A nanobody against a bacterial SRPBCC family protein

The surface that the nanobody covered on its target, a bacterial SRPBCC family protein, was mostly helical, with adjoining loops and a short piece of strand. Along the helical part, aromatic and aliphatic side chains lay among charged ones.

Target sequence: MDDGFAHITSVHSSCMPEKAFARLSDLSQLTDWNFNLKEIQMMGENLARGVLKLNGESILIRLSMDQEMRILHFHLGNSMDSLIPRIMIRVLSHSFQGESTTGCVITMIAWKVAGMDEERWRGLKAAHEYEILQIKAILESKEC

Starting nanobody sequence: EVQLVESGGGLVQAGGSLRLSCVASGITGDLDVMAWYRQPPGNERDWVATIIKEFLFYADSVKGRFTVSRDNAKNTLYLQMNSLEPEDTATYYCWDARRMIWGQGTLVTVSS

Structure prediction before any mutation:
């Protein structure tokens, strides 16, 4: 049963976990896999402004990360004072799950904002289903 | 082996319509995350539309003119293209995101 507070998507990738993390932590390349963004403009090392595909709105994006655990947290908002955590990505090495092959499991969590329109939330969940597959496709290209 | 085969391309005058088909063969499971892309002559492949379960997403350049639909019983994805413009001239490809496979493409030429 979906409790309506979060959406979780996950994929397996043969990409080395450190390379997968490095690729996903590059905020300047976010439009390569983030389906809901149609453009991005860097404002600092881990801060950008984007334009959303689903509703055309401008949004600020701040990325914070934990290198040791390979966790990426994307904070979104309309201003620096309104940034809240909306998306988390964790890259988990296969060896931590007892697998003998190299690679990683990539898990993306999206959190619903209180009072968000239900149709918008459903559309964002659908976009995340596409995004997790785009992430897999990018990471399994020759460059990874 | 899974294959995607597009058909329905051709020459059409501006303002006209075409319906493209993408038939999947050798498939096990659903065609629930599918997309259409196009490659104009001499250019990179551009995103056109995506269908994810019941949700439809369109590039701004085609919104209101193009419609994606899916018939799971026939393992077929469709792209209905109306009010075609010369800028729509391209080879159109279907993409199965879950299986990471492309079709061979079908050429659409829109003459003024």
């Amino acid at each position: 049963m979906d409790d309506g507070f979060a959406h979780i998507t996950s994929v397996h990738s043969s990409c080395m976990p450190e390379k997968a993390f490095a690729r996903l932590s590059d905020l300047s390349q976010l439009t390569d896999w983030n389906f809901n963004l149609k453009e991005i403009q860097m404002m600092g090392e881990n801060l950008a402004r984007g334009v959303l595909k689903l509703n055309g709105e401008s949004i600020l994006i701040r990325l914070s990360m934990d290198q040791e655990m390979r966790i990426l947290h994307f904070h979104l908002g309309n201003s620096m004072d309104s940034l809240i955590p909306r998306i988390m990505i964790r890259v988990l090495s296969h060896s931590f799950q007892g697998e003998s092959t190299t690679g990683c499991v990539i898990t993306m969590i999206a959190w619903k904002v209180a009072g968000m329109d239900e149709e918008r939330w459903r559309g964002l969940k659908a976009a995340h289903e596409y995004e997790i597959l785009q992430i897999k496709a990018i990471l399994e290209s020759k460059e990874c | 082996e899974v294959q995607l085969v597009e058909s329905g391309g051709g020459l059409v005058q501006a303002g006209g319509s075409l319906r493209l088909s993408c038939v999947a063969s050798g498939i096990t499971g659903d065609l629930d995350v599918m997309a259409w892309y196009r490659q104009p002559p001499g250019n990179e492949r551009d995103w056109v539309a995506t269908i994810i379960k019941e949700f439809l997403f369109y590039a701004d350049s085609v919104k209101g003119r193009f419609t994606v639909s899916r018939d799971n019983a026939k393992n077929t994805l469709y792209l209905q293209m109306n009010s075609l413009e010369p800028e729509d001239t391209a080879t159109y490809y279907c993409w199965d995101a879950r299986r990471m496979i492309w079709g061979q493409g079908t050429l659409v030429t829109v003459s003024s």

None of these binders was made or assayed, and all structures and binding effects are predictions. Residues are numbered sequentially along each chain, rather than by an antibody scheme.

In the starting model, Val33 of CDR1, Thr50 and Ile52 of CDR2 and Ala97 of CDR3 surrounded the target's Tyr130. The binder's Phe55 lay against target Arg122, Gly123 and Ala126, its Trp47 and Phe57 touched the target's loops, and its Met100 reached target Lys136 and Ala137. Each round applied one or two mutations to the template, the best design so far, which was replaced only when a variant surpassed it.

The first round combined valine 33 to phenylalanine with lysine 53 to threonine in CDR2, and the pair was predicted to help binding greatly. Phe33 kept the valine's contacts with target Tyr130 and Leu133 and extended to Glu129. Position 53 traded a glancing contact with target Glu129 for one with Ala126. The binder's Ile52 gained target Phe35, while its Tyr37 lost a hydrogen bond to Tyr130 and its Ala97 lost Leu133. Fuller coverage of the helix by the ring was a plausible cause, although neither mutation was tried alone. Both entered the template.

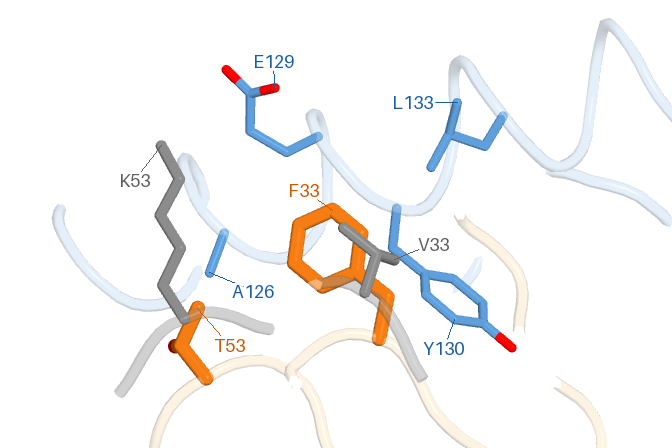
Valine 33 to phenylalanine and lysine 53 to threonine near target Ala126, Glu129, Tyr130 and Leu133, with old side chains in gray, new ones in orange and target residues in blue. Throughout, dashed lines are the polar contacts of just the one model drawn; the discussion ignores those that don't recur across predictions.

Next came phenylalanine 55 to isoleucine with alanine 97 to valine, a variant expected to bind far worse. It could not be placed reliably on the target. Removing a flat ring from the patch around target Gly123 could have been responsible, as could adding a branched side chain beside target Tyr130.

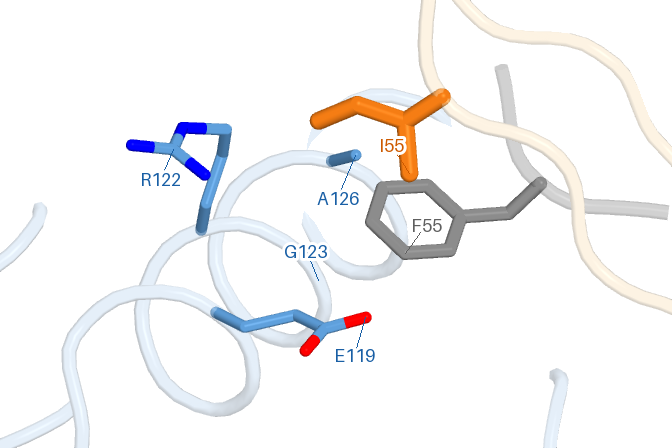
Phenylalanine 55 to isoleucine, with target Glu119, Arg122, Gly123 and Ala126.

With threonine 53 to lysine and phenylalanine 57 to tyrosine, both in CDR2, the predicted affinity exceeded that of the template. The restored lysine now formed a salt bridge with target Glu129, and Tyr57 lay against target Phe35 and Leu54 as the phenylalanine had. The binder's Ile52 also reached target Ala127, and its Ala97 regained Leu133. The charge pairing offered a likely explanation, but its share could not be separated from the tyrosine's. Both mutations were carried forward.

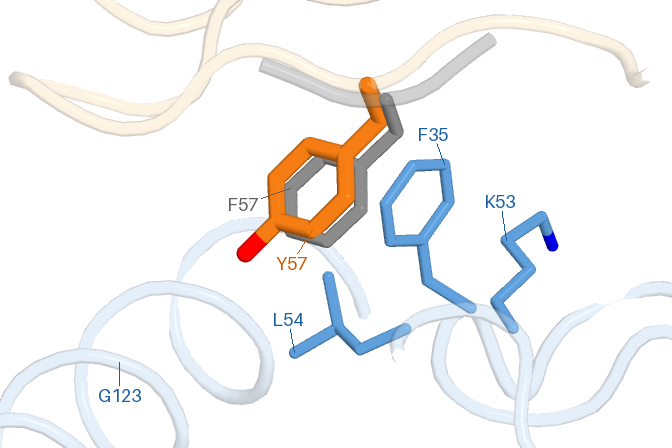
Phenylalanine 57 to tyrosine, with the target's Phe35, Lys53, Leu54 and Gly123.

Under phenylalanine 33 to tyrosine and arginine 98 to phenylalanine in CDR3, computed affinity went down. Tyr33 retained the ring's packing and added a hydrogen bond to target Glu129, and Phe98 settled against target Leu133, which the arginine had only grazed. The only contact lost was between binder Ile52 and target Ala127, so the contacts explained little. A new hydrogen bond need not repay the cost of stripping water from its partners.

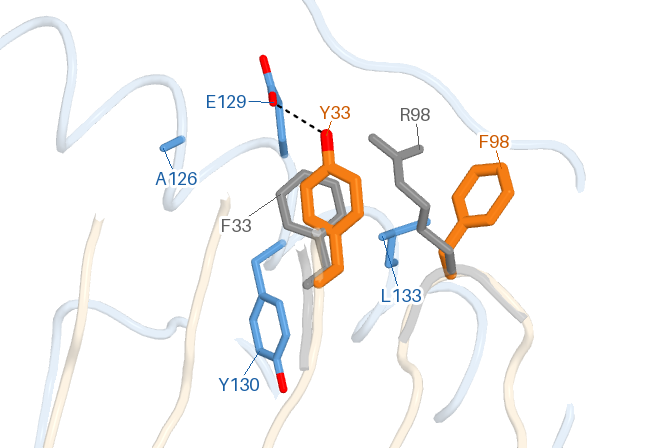
Phenylalanine 33 to tyrosine and arginine 98 to phenylalanine, with target Ala126, Glu129, Tyr130 and Leu133.

When the binder acquired phenylalanine 33 to leucine and methionine 100 to isoleucine, the modelled complex was less stable. Leu33 touched target Tyr130 but no longer Glu129 or Leu133. Ile100 kept the methionine's partners, and Trp95 of CDR3 gained a contact with target Gln134. The reduced coverage at position 33 seemed the likelier cause, though it was not isolated.

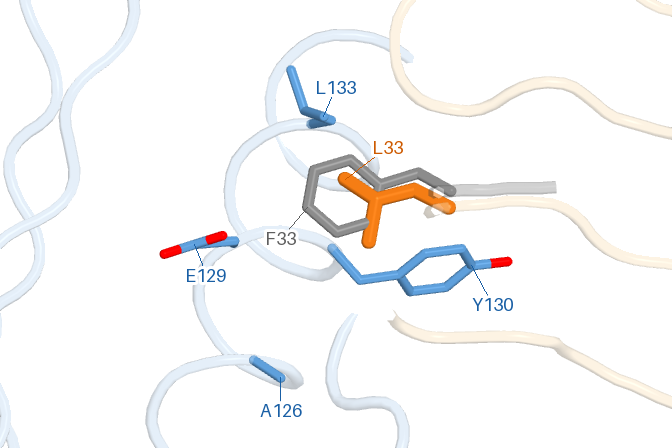
Phenylalanine 33 to leucine, with target Ala126, Glu129, Tyr130 and Leu133.

Tyrosine 57 to leucine, made alone, appeared to hurt predicted binding. Leucine still met target Phe35 and Leu54, but the binder's Ile52 lost target Ala127. Hydrophobicity alone was evidently insufficient here, and a ring probably fitted the target's loops better.

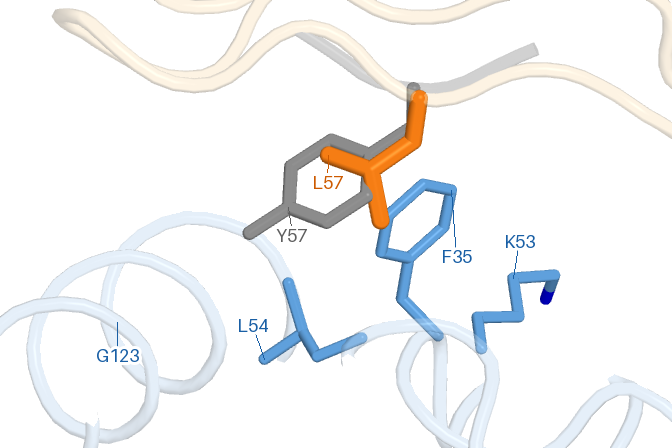
Tyrosine 57 to leucine, with the target's Phe35, Lys53, Leu54 and Gly123.

The phenylalanine 55 to tryptophan variant was predicted to bind the target better. The indole touched the same target residues, Arg122, Gly123 and Ala126. Glycine and alanine leave a helix surface low and open, and an arginine can lie along an aromatic face, so the broader ring probably covered this patch more completely. Trp55 became part of the template.

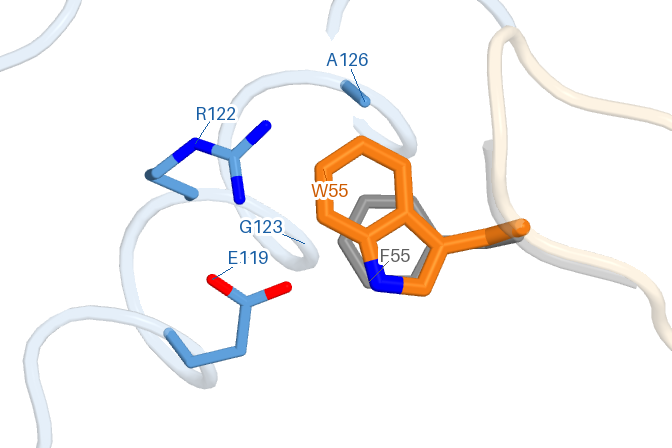
Phenylalanine 55 to tryptophan, with target Glu119, Arg122, Gly123 and Ala126.

The affinity computed for isoleucine 52 to leucine trailed that of the template. Both isomers contacted target Phe35, Ala126, Ala127 and Tyr130, so no lost partner accounted for the result. The position of the branch may have mattered among these particular neighbors.

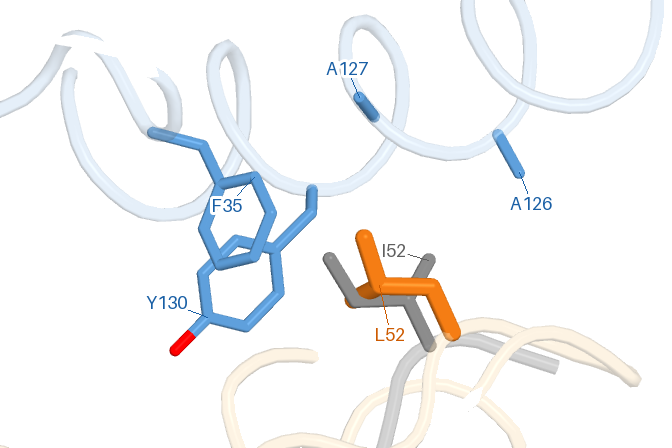
Isoleucine 52 to leucine, with target Phe35, Ala126, Ala127 and Tyr130.

Under threonine 50 to alanine together with isoleucine 52 to leucine, predicted affinity held about steady. Ala50 kept target Phe35 but lost Tyr130, and Leu52 kept both while losing Ala126 and Ala127. Elsewhere, binder Trp55 reached target Glu119 and binder Trp95 reached Tyr130. Since the leucine alone had been unfavorable, the alanine seemed to compensate, perhaps by giving the interface room to resettle. The template was retained.

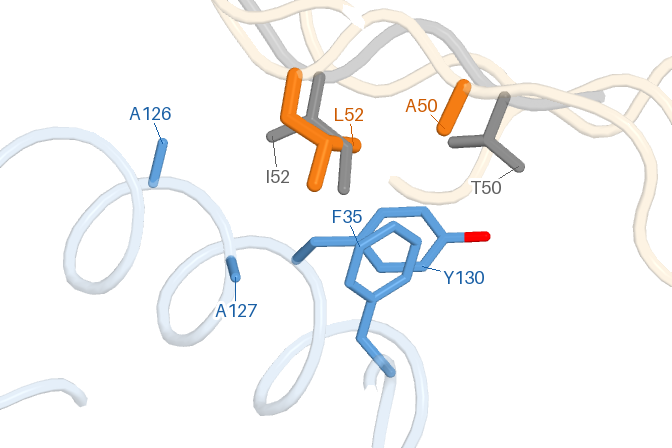
Isoleucine 52 to leucine and threonine 50 to alanine, with target Phe35, Ala126, Ala127 and Tyr130.

Introducing phenylalanine 33 to glycine and tryptophan 55 to phenylalanine made the modelled complex far less stable. Gly33 only brushed target Tyr130, while Phe55 kept the tryptophan's partners. Binder Arg98 gained packing against target Leu133, and binder Ile52 lost Ala127. The reversal at position 55 gave up an earlier gain, and removing the side chain at 33 probably deepened the loss by uncovering the helix.

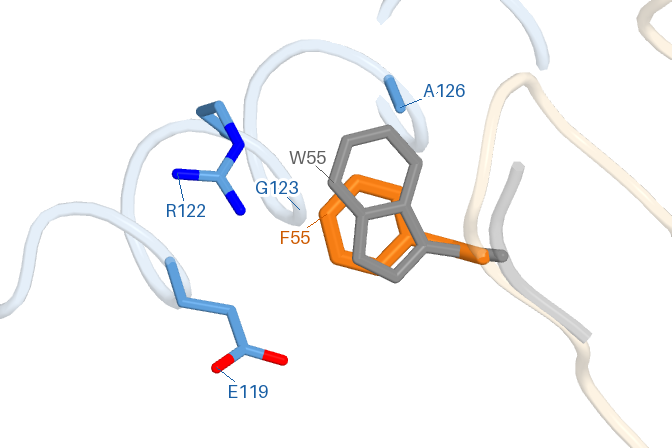
Tryptophan 55 to phenylalanine, with target Glu119, Arg122, Gly123 and Ala126.

Phenylalanine 33 to arginine with isoleucine 52 to arginine was predicted to hurt binding severely, and no dependable arrangement of the complex emerged. Both original side chains had packed against target Tyr130. Long, charged replacements would be hard to bury on that largely nonpolar surface, even with target Glu129 nearby, and either could have been responsible.

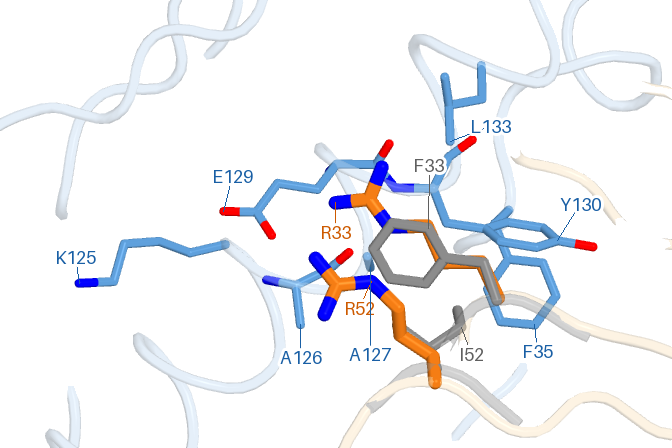
Phenylalanine 33 to arginine and isoleucine 52 to arginine, laid onto the template's pose, with target Phe35, Ala126, Glu129, Tyr130 and Leu133.

The variant carrying lysine 53 to valine and tryptophan 55 to aspartate was expected to bind far worse. Its position on the target was uncertain. Valine could not preserve the salt bridge to target Glu129, and aspartate put a small charged group where a broad ring had lain, not far from the like charge of target Glu119. The two effects could not be separated.

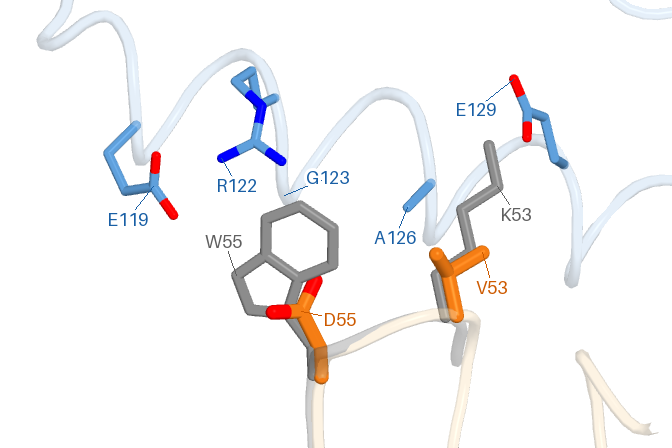
Tryptophan 55 to aspartate and lysine 53 to valine, laid onto the template's pose, with target Glu119, Arg122, Gly123, Ala126 and Glu129.

For aspartate 30 to arginine in CDR1 combined with isoleucine 52 to leucine, the predicted affinity fell below the template's. Position 30 made no lasting contact with either charge, and Leu52 kept the isoleucine's partners. The result resembled that of the leucine alone, suggesting that the charge reversal contributed little.

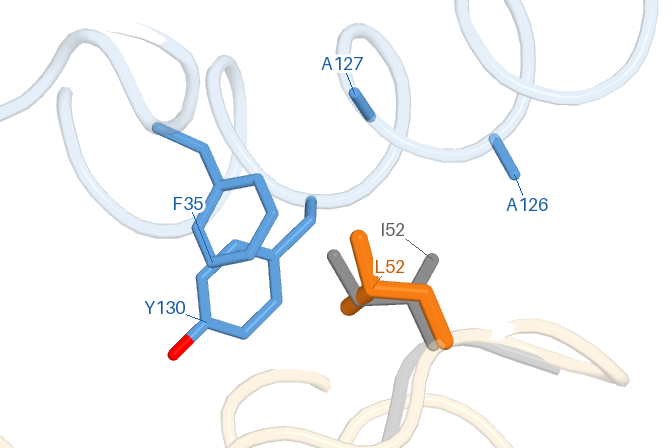
Isoleucine 52 to leucine, with target Phe35, Ala126, Ala127 and Tyr130.

Under alanine 97 to threonine, computed affinity dropped sharply. The threonine kept target Tyr130 and Leu133 and even added Gln134, so lost contacts were not the cause. More probably, the site had little room for a branch or a buried hydroxyl. Crowding would also fit the earlier variant that carried valine here.

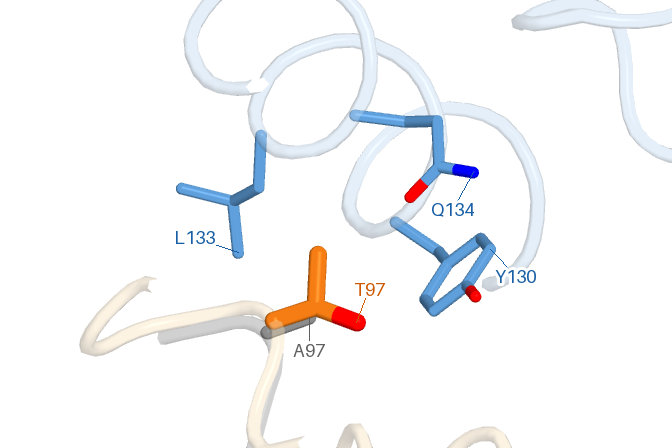
Alanine 97 to threonine, with target Tyr130, Leu133 and Gln134.

With threonine 50 to asparagine and tryptophan 55 to serine, the complex was predicted to be much less stable. Asn50 stayed against target Phe35 and exchanged packing on Tyr130 for a hydrogen bond, while Ser55 had no persistent contact. Binder Glu54 lost its salt bridge to target Arg122, and binder Ile52 lost Ala127. This end of the interface seemed to loosen without the ring, although the asparagine may have contributed.

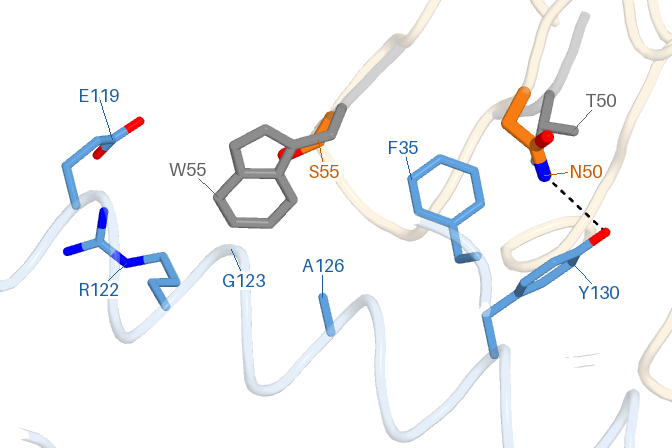
Threonine 50 to asparagine and tryptophan 55 to serine, with target Phe35, Arg122, Gly123, Ala126 and Tyr130.

Arginine 98 to serine, on its own, appeared highly damaging to predicted binding and left the binder without a well-defined placement. The arginine had made only marginal contact with target Leu133, which did not explain so large an effect. It may have supported the shape of CDR3 or supplied a useful charge.

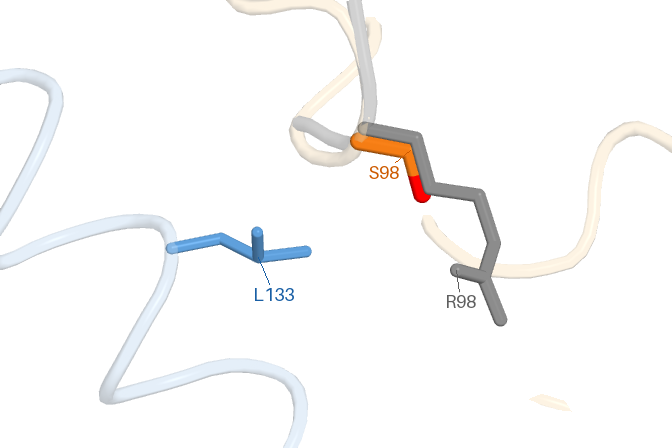
Arginine 98 to serine, laid onto the template's pose, with target Leu133.

The variant with tryptophan 95 to asparagine and methionine 100 to tryptophan was computed to bind worse. Trp95 had hydrogen-bonded to target Gln134 and rested against Ala137, whereas Asn95 held no regular contact. Trp100 kept target Ala137 but exchanged Lys136 for Glu140. A large ring at position 100 apparently did not make up for the contacts given away.

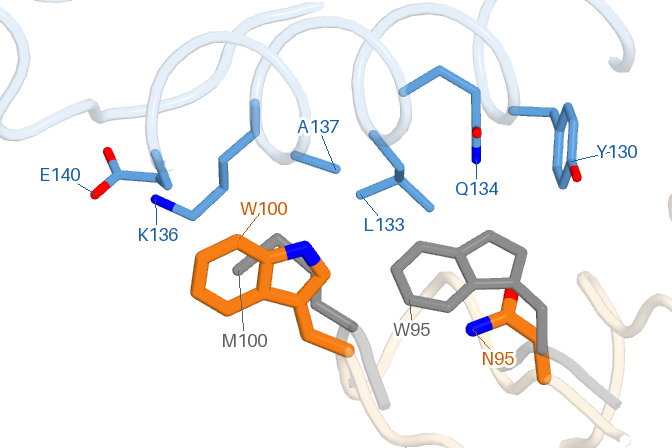
Methionine 100 to tryptophan and tryptophan 95 to asparagine, with target Gln134, Lys136, Ala137 and Glu140.

The affinity predicted for phenylalanine 33 to aspartate lay far below the template's, and no convincing complex was obtained. A carboxylate here would forfeit the ring's packing on target Tyr130 and Leu133 and sit near target Glu129, where repulsion probably added to the cost.

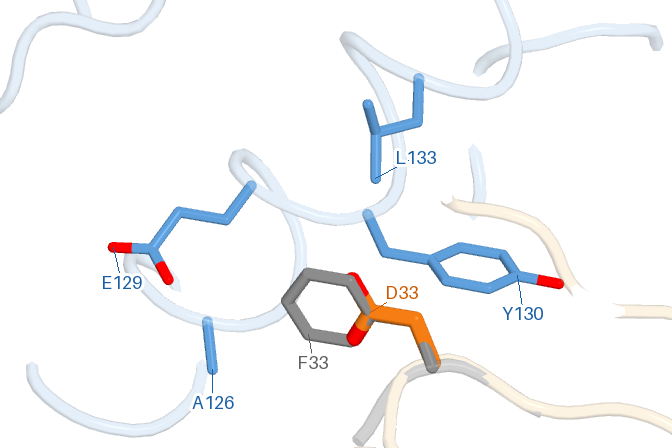
Phenylalanine 33 to aspartate, laid onto the template's pose, with target Ala126, Glu129, Tyr130 and Leu133.

The best design overall was the template established in the seventh round. It differed from the start by valine 33 to phenylalanine, phenylalanine 55 to tryptophan and phenylalanine 57 to tyrosine. It was predicted to bind far better than the starting nanobody, and its interface was modelled with confidence.

Final nanobody sequence: EVQLVESGGGLVQAGGSLRLSCVASGITGDLDFMAWYRQPPGNERDWVATIIKEWLYYADSVKGRFTVSRDNAKNTLYLQMNSLEPEDTATYYCWDARRMIWGQGTLVTVSS

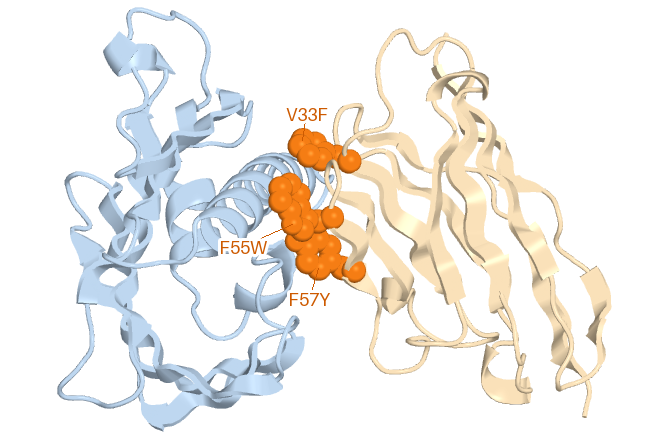
The whole final complex, with the target in pale blue, the binder in pale orange and the side chains that differ from the start as orange spheres.

The predictions favored a binder that laid aromatic rings on this surface: phenylalanine at 33 across target Glu129, Tyr130 and Leu133, tryptophan at 55 over Arg122, Gly123 and Ala126, and tyrosine at 57 against Phe35 and Leu54. Close to target Tyr130, they favored compact side chains, with alanine at 97 and isoleucine at 52, where leucine was tolerated only alongside alanine at 50. They also favored keeping Arg98, despite its slight contact.

Around this core, the binder's Lys53, Glu54 and Asp60 formed modelled salt bridges with target Glu129, Arg122 and Lys38, respectively, although Glu54 also lay near the like charge of Glu119. Binder Trp47 covered target Phe35 and Lys53, while Trp95 and Met100 covered the helix around Ala137. None of these residues was mutated alone, so their individual worth remained uncertain.

The predictions disfavored variants with small or charged residues in place of the rings, a charge at 52 or a branched side chain at 97. Added hydrogen bonds did not rescue the variants that gained them, and the fit of the nonpolar side chains appeared to be the better guide to this target.